User: A lysine on a loop of the target, single-strand binding protein/primosomal replication protein n from Dethiosulfovibrionaceae, faces a cluster of acidic side chains on my antibody Fv.

Target: MERLVNDIYLSGVLHFVKGDTRGENRLGSYFEFSLKREYRDMDGSDRVDYLRMRAFDPEIIRWLEAQEENTPIWVAGELRSSLGSGRIYVLVKKVQVLNQL

Starting Fv: VH: QVQLQQSGTELKKPGASVKISCKATGYSVTDFDIEWIKQRPGHGLEWIGEIDPDEGKLNYNENFKGKATFTANTSSNTVYMQLSSLTSEDSAVYYCARFGEEGSLDYWGQGTLVTVSA VL: DIVMTQSQKFMSTSVGDRVSVTCKASQNIKKRLAWYQEKPGQSPKTLIYSASSRVSGVPDRFTGSASGTDFTLTITNVQSEDLAEYFCQQVYTRSLTFGGGTKLEIK

Predicted starting complex, target first:
């Protein structure tokens, strides 16, 4: 039986949509936030993506809670879907500030 | 195009109730929270509360608990706010608005005027 | 609860001027603030989110800025159509508190 590949690597800015977006699912308590990505699309138009993120690791959550809006970040994780709504989110495994030199 | 269409003007007597509808078009109402806002002349904008129509989660401003009740009919893409035990203090324009992914109320209904008079 | 204070209820200016509408939060809200414009006879619309990010289609003469708990909406080259009431809103907690509003009159 082969393992399924599910590895996501993304960069953007940290974006908080509304309030402390705490929730629970079968994996435990989580913190929800967005990765905001501004870019020029293939047709030359400007586009903004808001990618839904969930962090379950308490150390990552504490780190996120200390950050400000628009902090440039890099995220590694995997794609998941919510059981009820089927909405796609990234299960965050690692996060760090992009402007580290 | 995303649009929120509210029900029309209401004239009510004290002690009555009113139910305001907010129908979404151009998106599924289950994708975003809907916020309810009260506006009286001289009092600015006052947040009443919110509904997550997907999960049915409700959050009320403490000042409106017992006054306002939110419901949703997702098959009709519509959310509702009921105001009970109306008084003259409830005379206002009421808005529904969608809370967008960018972190603001990105689409507003046209407003519903409620007038409470004896 | 977080109180949002717009200390100027009314402001008057002239076409072509620069004006600043201020808003103060009662605690750190980590720049999670929106600005709205309500023109006479119209529903409010968003100008700024995340304290300083302009909504698509909003003229670049509208600028949001933040310093600690002090937030500013600056309008340069004021136009007659900027006659409106301006509201800030904190989105840091789920109770989504608005400021009291600032009415801008254009001479």
């Amino acid at each position: 039986m082969e393992r399924l590949v599910n590895d996501i690597y993304l960069s953007g800015v940290l974006h908080f949509v509304k309030g402390d977006t705490r929730g629970e699912n079968r994996l435990g308590s989580y913190f929800e936030f967005s990765l905001k990505r501004e870019y020029r699309d293939m047709d030359g138009s400007d586009r903004v993506d808001y990618l839904r993120m969930r962090a379950f690791d308490p150390e990552i959550i504490r780190w996120l809670e200390a950050q400000e809006e628009n902090t440039p970040i890099w995220v590694a994780g995997e794609l998941r879907s919510s059981l009820g709504s089927g909405r796609i989110y990234v299960l965050v495994k690692k996060v760090q500030v992009l402007n580290q030199l | 195009q995303v649009q929120l269409q509210q029900s029309g003007t209401e004239l009510k007597k004290p002690g009555a109730s009113v139910k305001i509808s907010c129908k979404a078009t151009g998106y599924s109402v289950t994708d975003f929270d809907i916020e309810w806002i009260k506006q009286r002349p001289g009092h600015g904008l006052e947040w009443i509360g919110e509904i997550d129509p997907d999960e049915g989660k409700l959050n009320y401003n403490e000042n409106f608990k017992g006054k306002a009740t939110f419901t949703a009919n997702t098959s009709s893409n519509t959310v509702y706010m009921q105001l009970s035990s109306l008084t003259s203090e409830d005379s206002a324009v009421y808005y529904c608005a969608r809370f967008g992914e960018e972190g603001s109320l990105d689409y507003w209904g046209q407003g519903t005027l409620v007038t409470v008079s004896a | 609860d977080i109180v949002m204070t717009q200390s100027q209820k009314f402001m008057s200016t002239s076409v072509g001027d620069r004006v600043s509408v201020t808003c103060k939060a009662s605690q750190n809200i980590k720049k999670r603030l929106a600005w709205y414009q309500e023109k006479p006879g119209q529903s409010p619309k968003t100008l700024i989110y995340s304290a300083s990010s302009r909504v698509s289609g909003v003229p670049d003469r509208f600028t949001g800025s933040a310093s600690g708990t002090d937030f500013t909406l600056t309008i340069t080259n004021v136009q007659s159509e900027d006659l409106a009431e301006y509201f800030c809103q904190q989105v840091y907690t789920r109770s989504l508190t608005f400021g009291g509003g600032t009415k801008l009159e254009i001479k």

Numbering sequentially along each chain, what holds them together?

Model: That lysine, Lys18, forms salt bridges with VH Asp33, Glu35 and Glu50, while VH Asp31 and Asp54 pair with target Arg87. All structures and outcomes here come from comparing computed models, not from measurement.

User: I need a design at least as good as the parent, the best so far. Does VH Glu101Thr clear that bar?

Model: No, it is predicted to fall short. Glu101 lies against target Tyr50 and hydrogen-bonds through its backbone to target His15. With threonine, the model finds no reliable docking, so the cause is unclear.

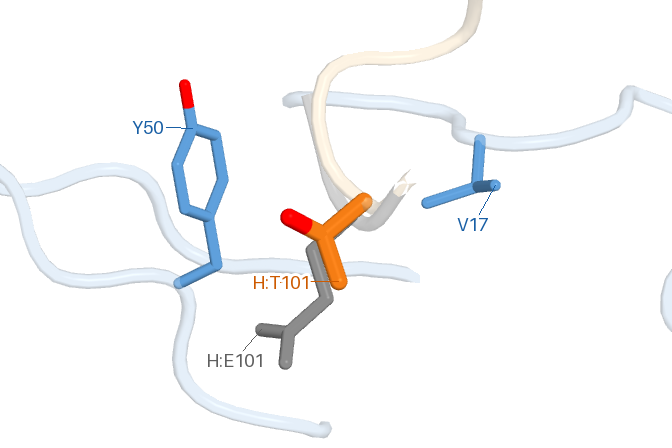
VH Glu101Thr near target Val17 and Tyr50, with the old side chain gray, the new one orange and target residues blue. Only one of the repeated predictions is pictured each time, with dashes for its possible hydrogen bonds; the text goes by what most predictions agree on, which may be fewer bonds.

User: Gain, loss or no change from VH Thr30Arg + VH Gly103Arg?

Model: A predicted loss. Thr30's backbone bonds to target Arg87, and Gly103 grazes target His15 and Val17. The new design has no dependable placement. Added positive charge may suit this basic site poorly.

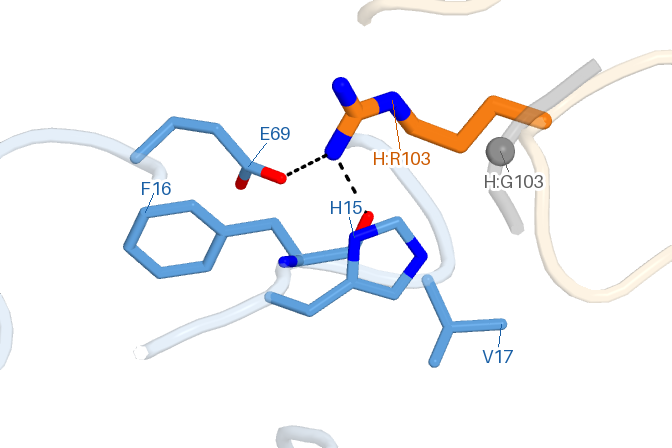
VH Gly103Arg near target His15, Phe16, Val17 and Glu69.

User: Does VL Arg32Phe make it a weaker binder?

Model: No, a stronger one in the prediction, and it becomes the parent. Arginine rests on target Phe16 and bonds to the target's Gly19 backbone. Phenylalanine covers Phe16, Lys18 and Gly19, which suggests that this loop prefers a flat, uncharged face. The Fv also shifts: VH Asp54 gains a salt bridge to target Arg52, while VL Lys31 loses its bridge to target Glu68.

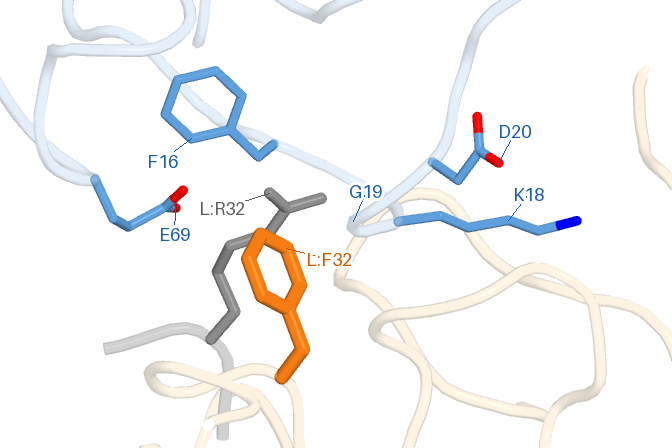
VL Arg32Phe near target Phe16, Lys18 and Gly19.

User: Is VL Phe32Pro + VL Tyr92Lys at least as good as that parent?

Model: No, it is predicted to fall far short. Proline only brushes target Phe16, giving up the ring's broad contact, and the backbone hydrogen bond from VL position 92 moves from target Asp20 to Gly19. Either replacement could be responsible.

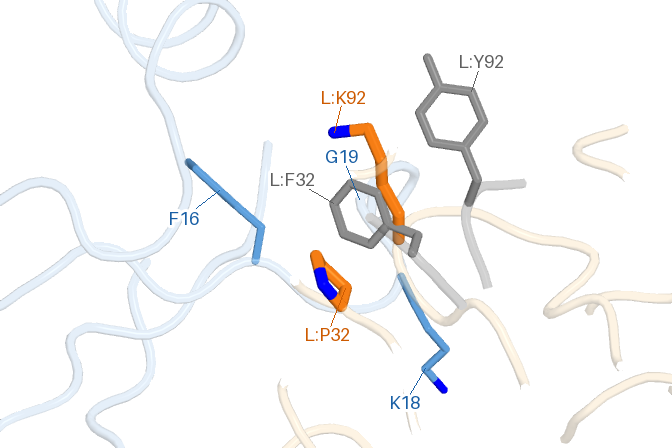
VL Phe32Pro + VL Tyr92Lys near target Phe16, Lys18 and Gly19.

User: Gain, loss or no change from VH Gly100Ile + VL Val91Glu?

Model: A large predicted loss. Gly100 skims target Val17, and Val91 bonds backbone to backbone with target Gly19. Afterward, no trustworthy complex emerges. Extra bulk or charge may disturb the fit against this loop.

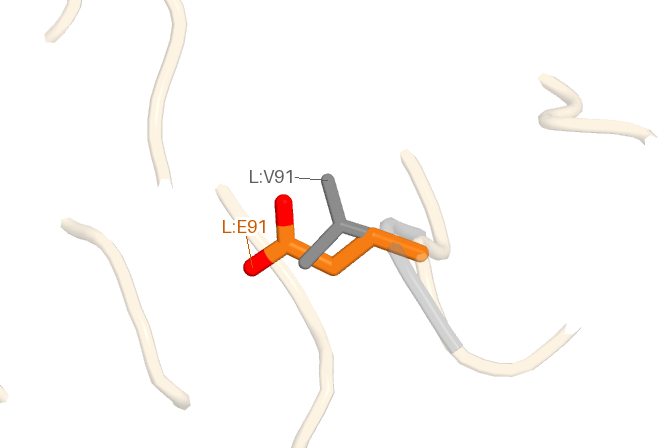
VL Val91Glu, with no target residue close enough to draw.

User: Does VH Asp33Arg + VH Glu101Ser weaken binding?

Model: Yes, predicted binding is weaker. Serine keeps the contacts with target His15 and Tyr50, but arginine swaps a salt bridge to target Lys18 for a nearby like charge. Repulsion is the likelier cause, though it is not isolated.

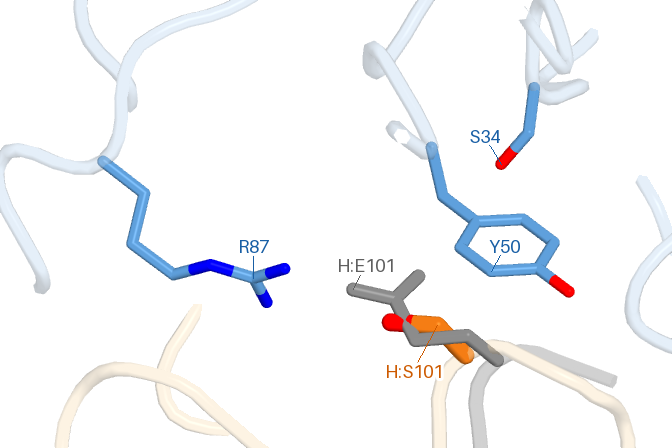
VH Glu101Ser near target Ser34, Tyr50 and Arg87.

User: Does VH Glu55Gly + VH Glu101Tyr hold up against the parent?

Model: No, it falls well below in the prediction. Tyrosine preserves the contacts with target His15 and Tyr50, while glycine gives up the salt bridge to target Arg54. VH Asp31 also stops leaning on target Arg87. The missing charge pair plausibly matters, but so might the bulky ring.

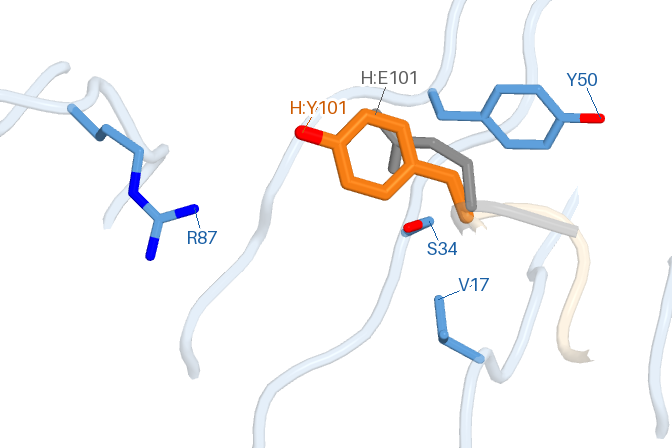
VH Glu101Tyr near target Val17, Ser34, Tyr50 and Arg87.

User: Gain, loss or no change from VH Asp31Glu + VL Arg94Lys?

Model: A predicted gain, and both carry forward. Glu31 keeps the backbone bond to target Arg87 but loses the packing and salt bridge there. Lys94 retains arginine's packing and salt bridge with target Asp20, but not its bond to the target's Arg22 backbone. These contacts do not explain the improvement.

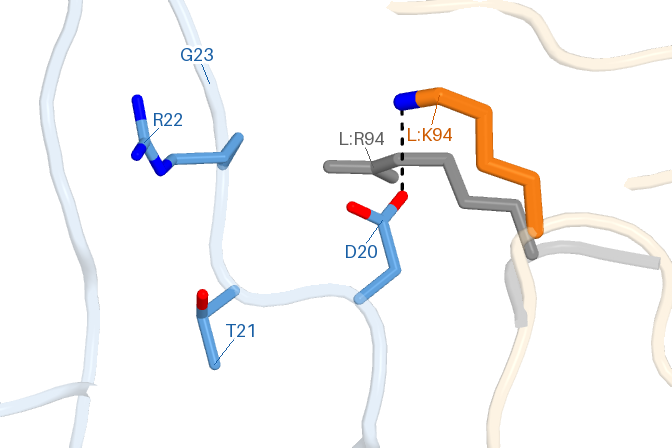
VL Arg94Lys near target Asp20, Thr21, Arg22 and Gly23.

User: Is binding weaker with VH Phe99Glu?

Model: Yes, it is predicted to be much weaker. Phenylalanine sits against target Val17 and Lys18, and with glutamate the model cannot settle on a complex. Despite the nearby lysine, this position seems to need a nonpolar side chain.

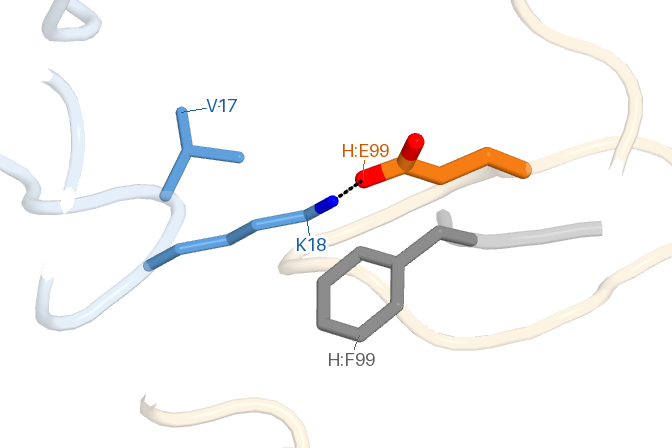
VH Phe99Glu near target Val17 and Lys18.

User: Does VH Glu55Gln + VH Gly103Ala at least match the parent?

Model: No, it is predicted to do worse. Glutamine trades the salt bridge to target Arg54 for glancing contact with target Glu24, Tyr30 and Arg54. Alanine nestles against target Val17, which glycine only grazes, and VH Asp54 switches its bridge from target Arg52 to Arg87. Losing the acid is again a plausible cause.

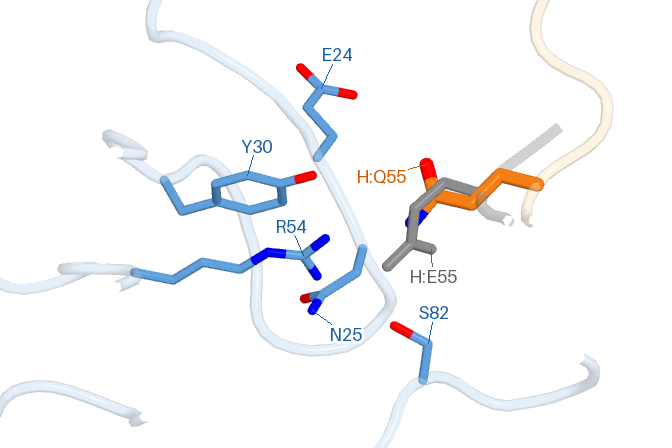
VH Glu55Gln near target Glu24, Tyr30, Arg54 and Ser82.

User: Gain, loss or no change from VH Glu31Leu + VH Gly100Gln?

Model: A loss, as modelled. Leucine keeps the backbone bond to target Arg87 and adds packing there, while glutamine, like glycine, scarcely reaches target Val17. The contacts leave this unexplained, though removing an acid beside arginine or a flexible glycine could be costly.

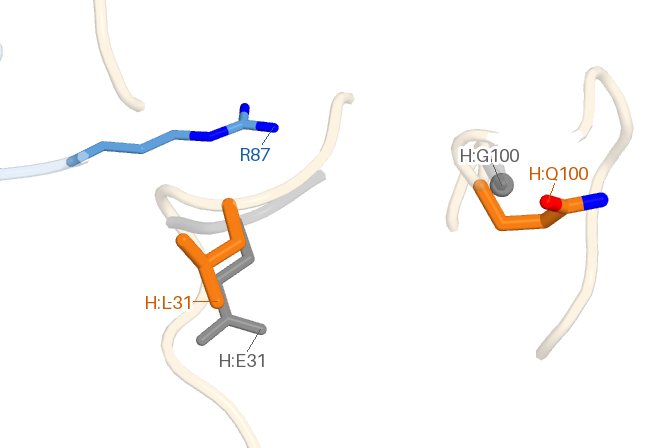
VH Glu31Leu + VH Gly100Gln with target Arg87.

User: Does VH Phe99Leu + VH Glu101Pro weaken binding?

Model: No, predicted binding strengthens, and this becomes the parent. Leucine maintains the packing on target Val17 and Lys18, and proline keeps the contacts with target His15 and Tyr50. VH Glu55 gains a hydrogen bond to target Ser82 and VH Glu102 settles against Tyr50, although VH Glu35 loses its bridge to Lys18. Proline may stiffen this binder loop, but neither replacement can be credited alone.

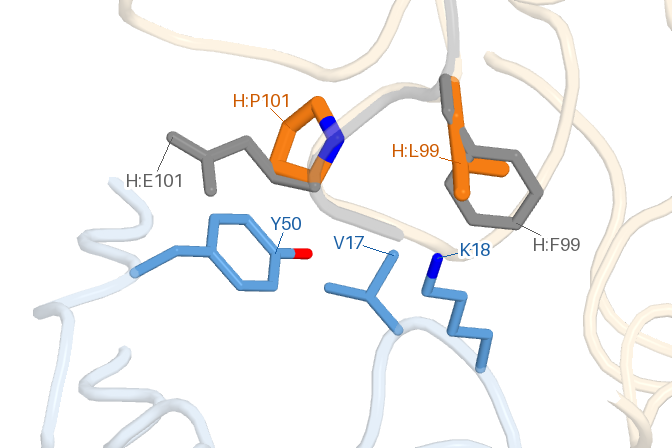
VH Phe99Leu + VH Glu101Pro near target Val17, Lys18 and Tyr50.

User: Does VH Glu31Trp + VL Phe32Lys meet that standard?

Model: No, it is predicted to miss by a wide margin. Tryptophan still lies against target Arg87, with the backbone bond moving there from target Arg52. Lysine touches the same loop residues as phenylalanine and adds a salt bridge to target Glu69. That bridge may not repay losing the aromatic ring or the acid.

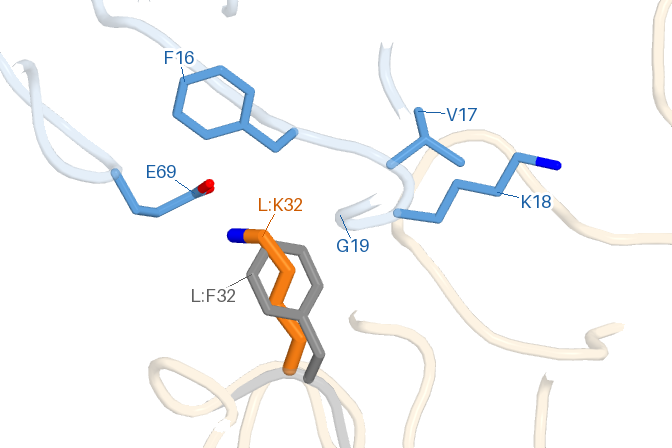
VL Phe32Lys near target Phe16, Lys18, Gly19 and Glu69.

User: Gain, loss or no change from VH Ser28Thr?

Model: Essentially no predicted change, so the parent stays. Neither side chain makes lasting contact with the target.

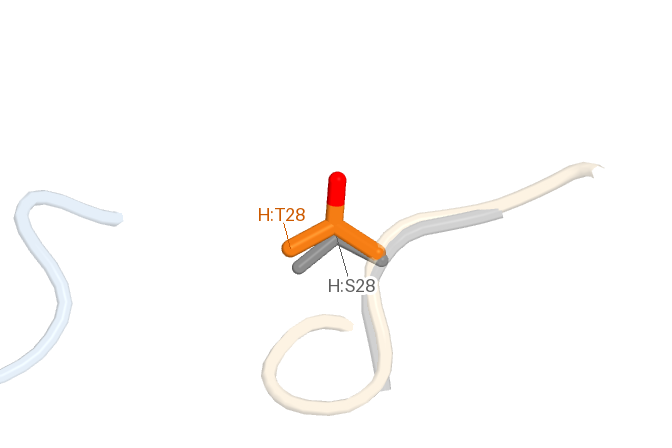
VH Ser28Thr, with no target residue close enough to draw.

User: Does VH Gly100Gln + VL Tyr92Lys make it a weaker binder?

Model: Yes, far weaker in the prediction. Glutamine still only skims target Val17, and lysine loses Tyr92's backbone bond to target Asp20. Salt bridges reshuffle too: VH Glu35 takes over from VH Asp33 at target Lys18, and VH Asp54 releases target Arg54 as VH Asp52 picks up target Arg52. Both replacements appear only in losing pairs, so their effects cannot be separated.

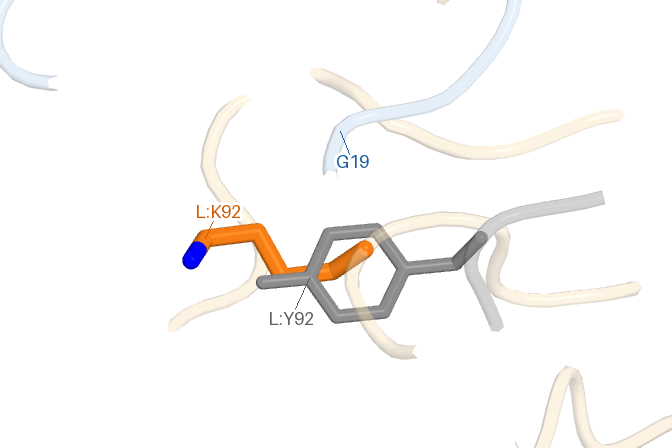
VL Tyr92Lys near target Gly19.

User: Which design is best overall?

Model: The one carrying VH Asp31Glu + VH Phe99Leu + VH Glu101Pro + VL Arg32Phe + VL Arg94Lys. Its interface is confidently modelled, and it is predicted to bind far better than the start.

Its sequences: VH: QVQLQQSGTELKKPGASVKISCKATGYSVTEFDIEWIKQRPGHGLEWIGEIDPDEGKLNYNENFKGKATFTANTSSNTVYMQLSSLTSEDSAVYYCARLGPEGSLDYWGQGTLVTVSA VL: DIVMTQSQKFMSTSVGDRVSVTCKASQNIKKFLAWYQEKPGQSPKTLIYSASSRVSGVPDRFTGSASGTDFTLTITNVQSEDLAEYFCQQVYTKSLTFGGGTKLEIK

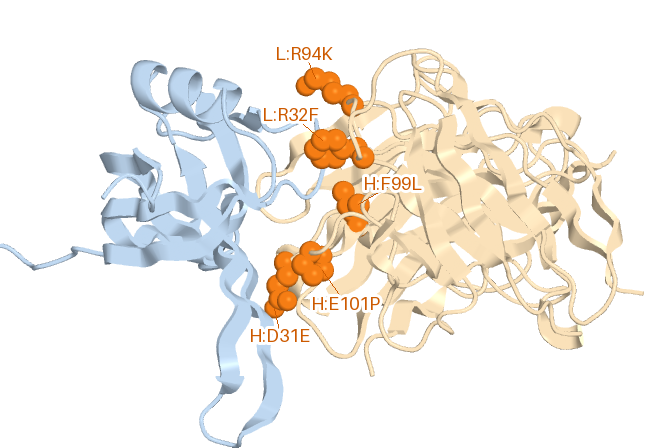
The whole final complex, target pale blue and binder pale orange, with side chains that differ from the start as orange spheres.

User: What does this target want from a binder?

Model: The predictions favor acids facing its basic residues: VH Asp33 and Glu50 at Lys18, and VH Asp54 and Glu55 at the Arg52 and Arg54 patch. Its loop from Phe16 to Gly19 suits nonpolar cover from VL Phe32 and VH Leu99, and VH Pro101 fits against its Tyr50. The backbones of VL Val91 and Tyr92 bond to target Gly19 and Asp20, and VH Lys57 and VL Lys94 offer Asp20 positive partners.

The predictions disfavor charge at VL 32, glutamate at VH 99 and threonine at VH 101. On the less certain evidence of paired replacements, they also favor keeping the acids at VH 31, 33 and 55, the glycines at VH 100 and 103, and VL Tyr92.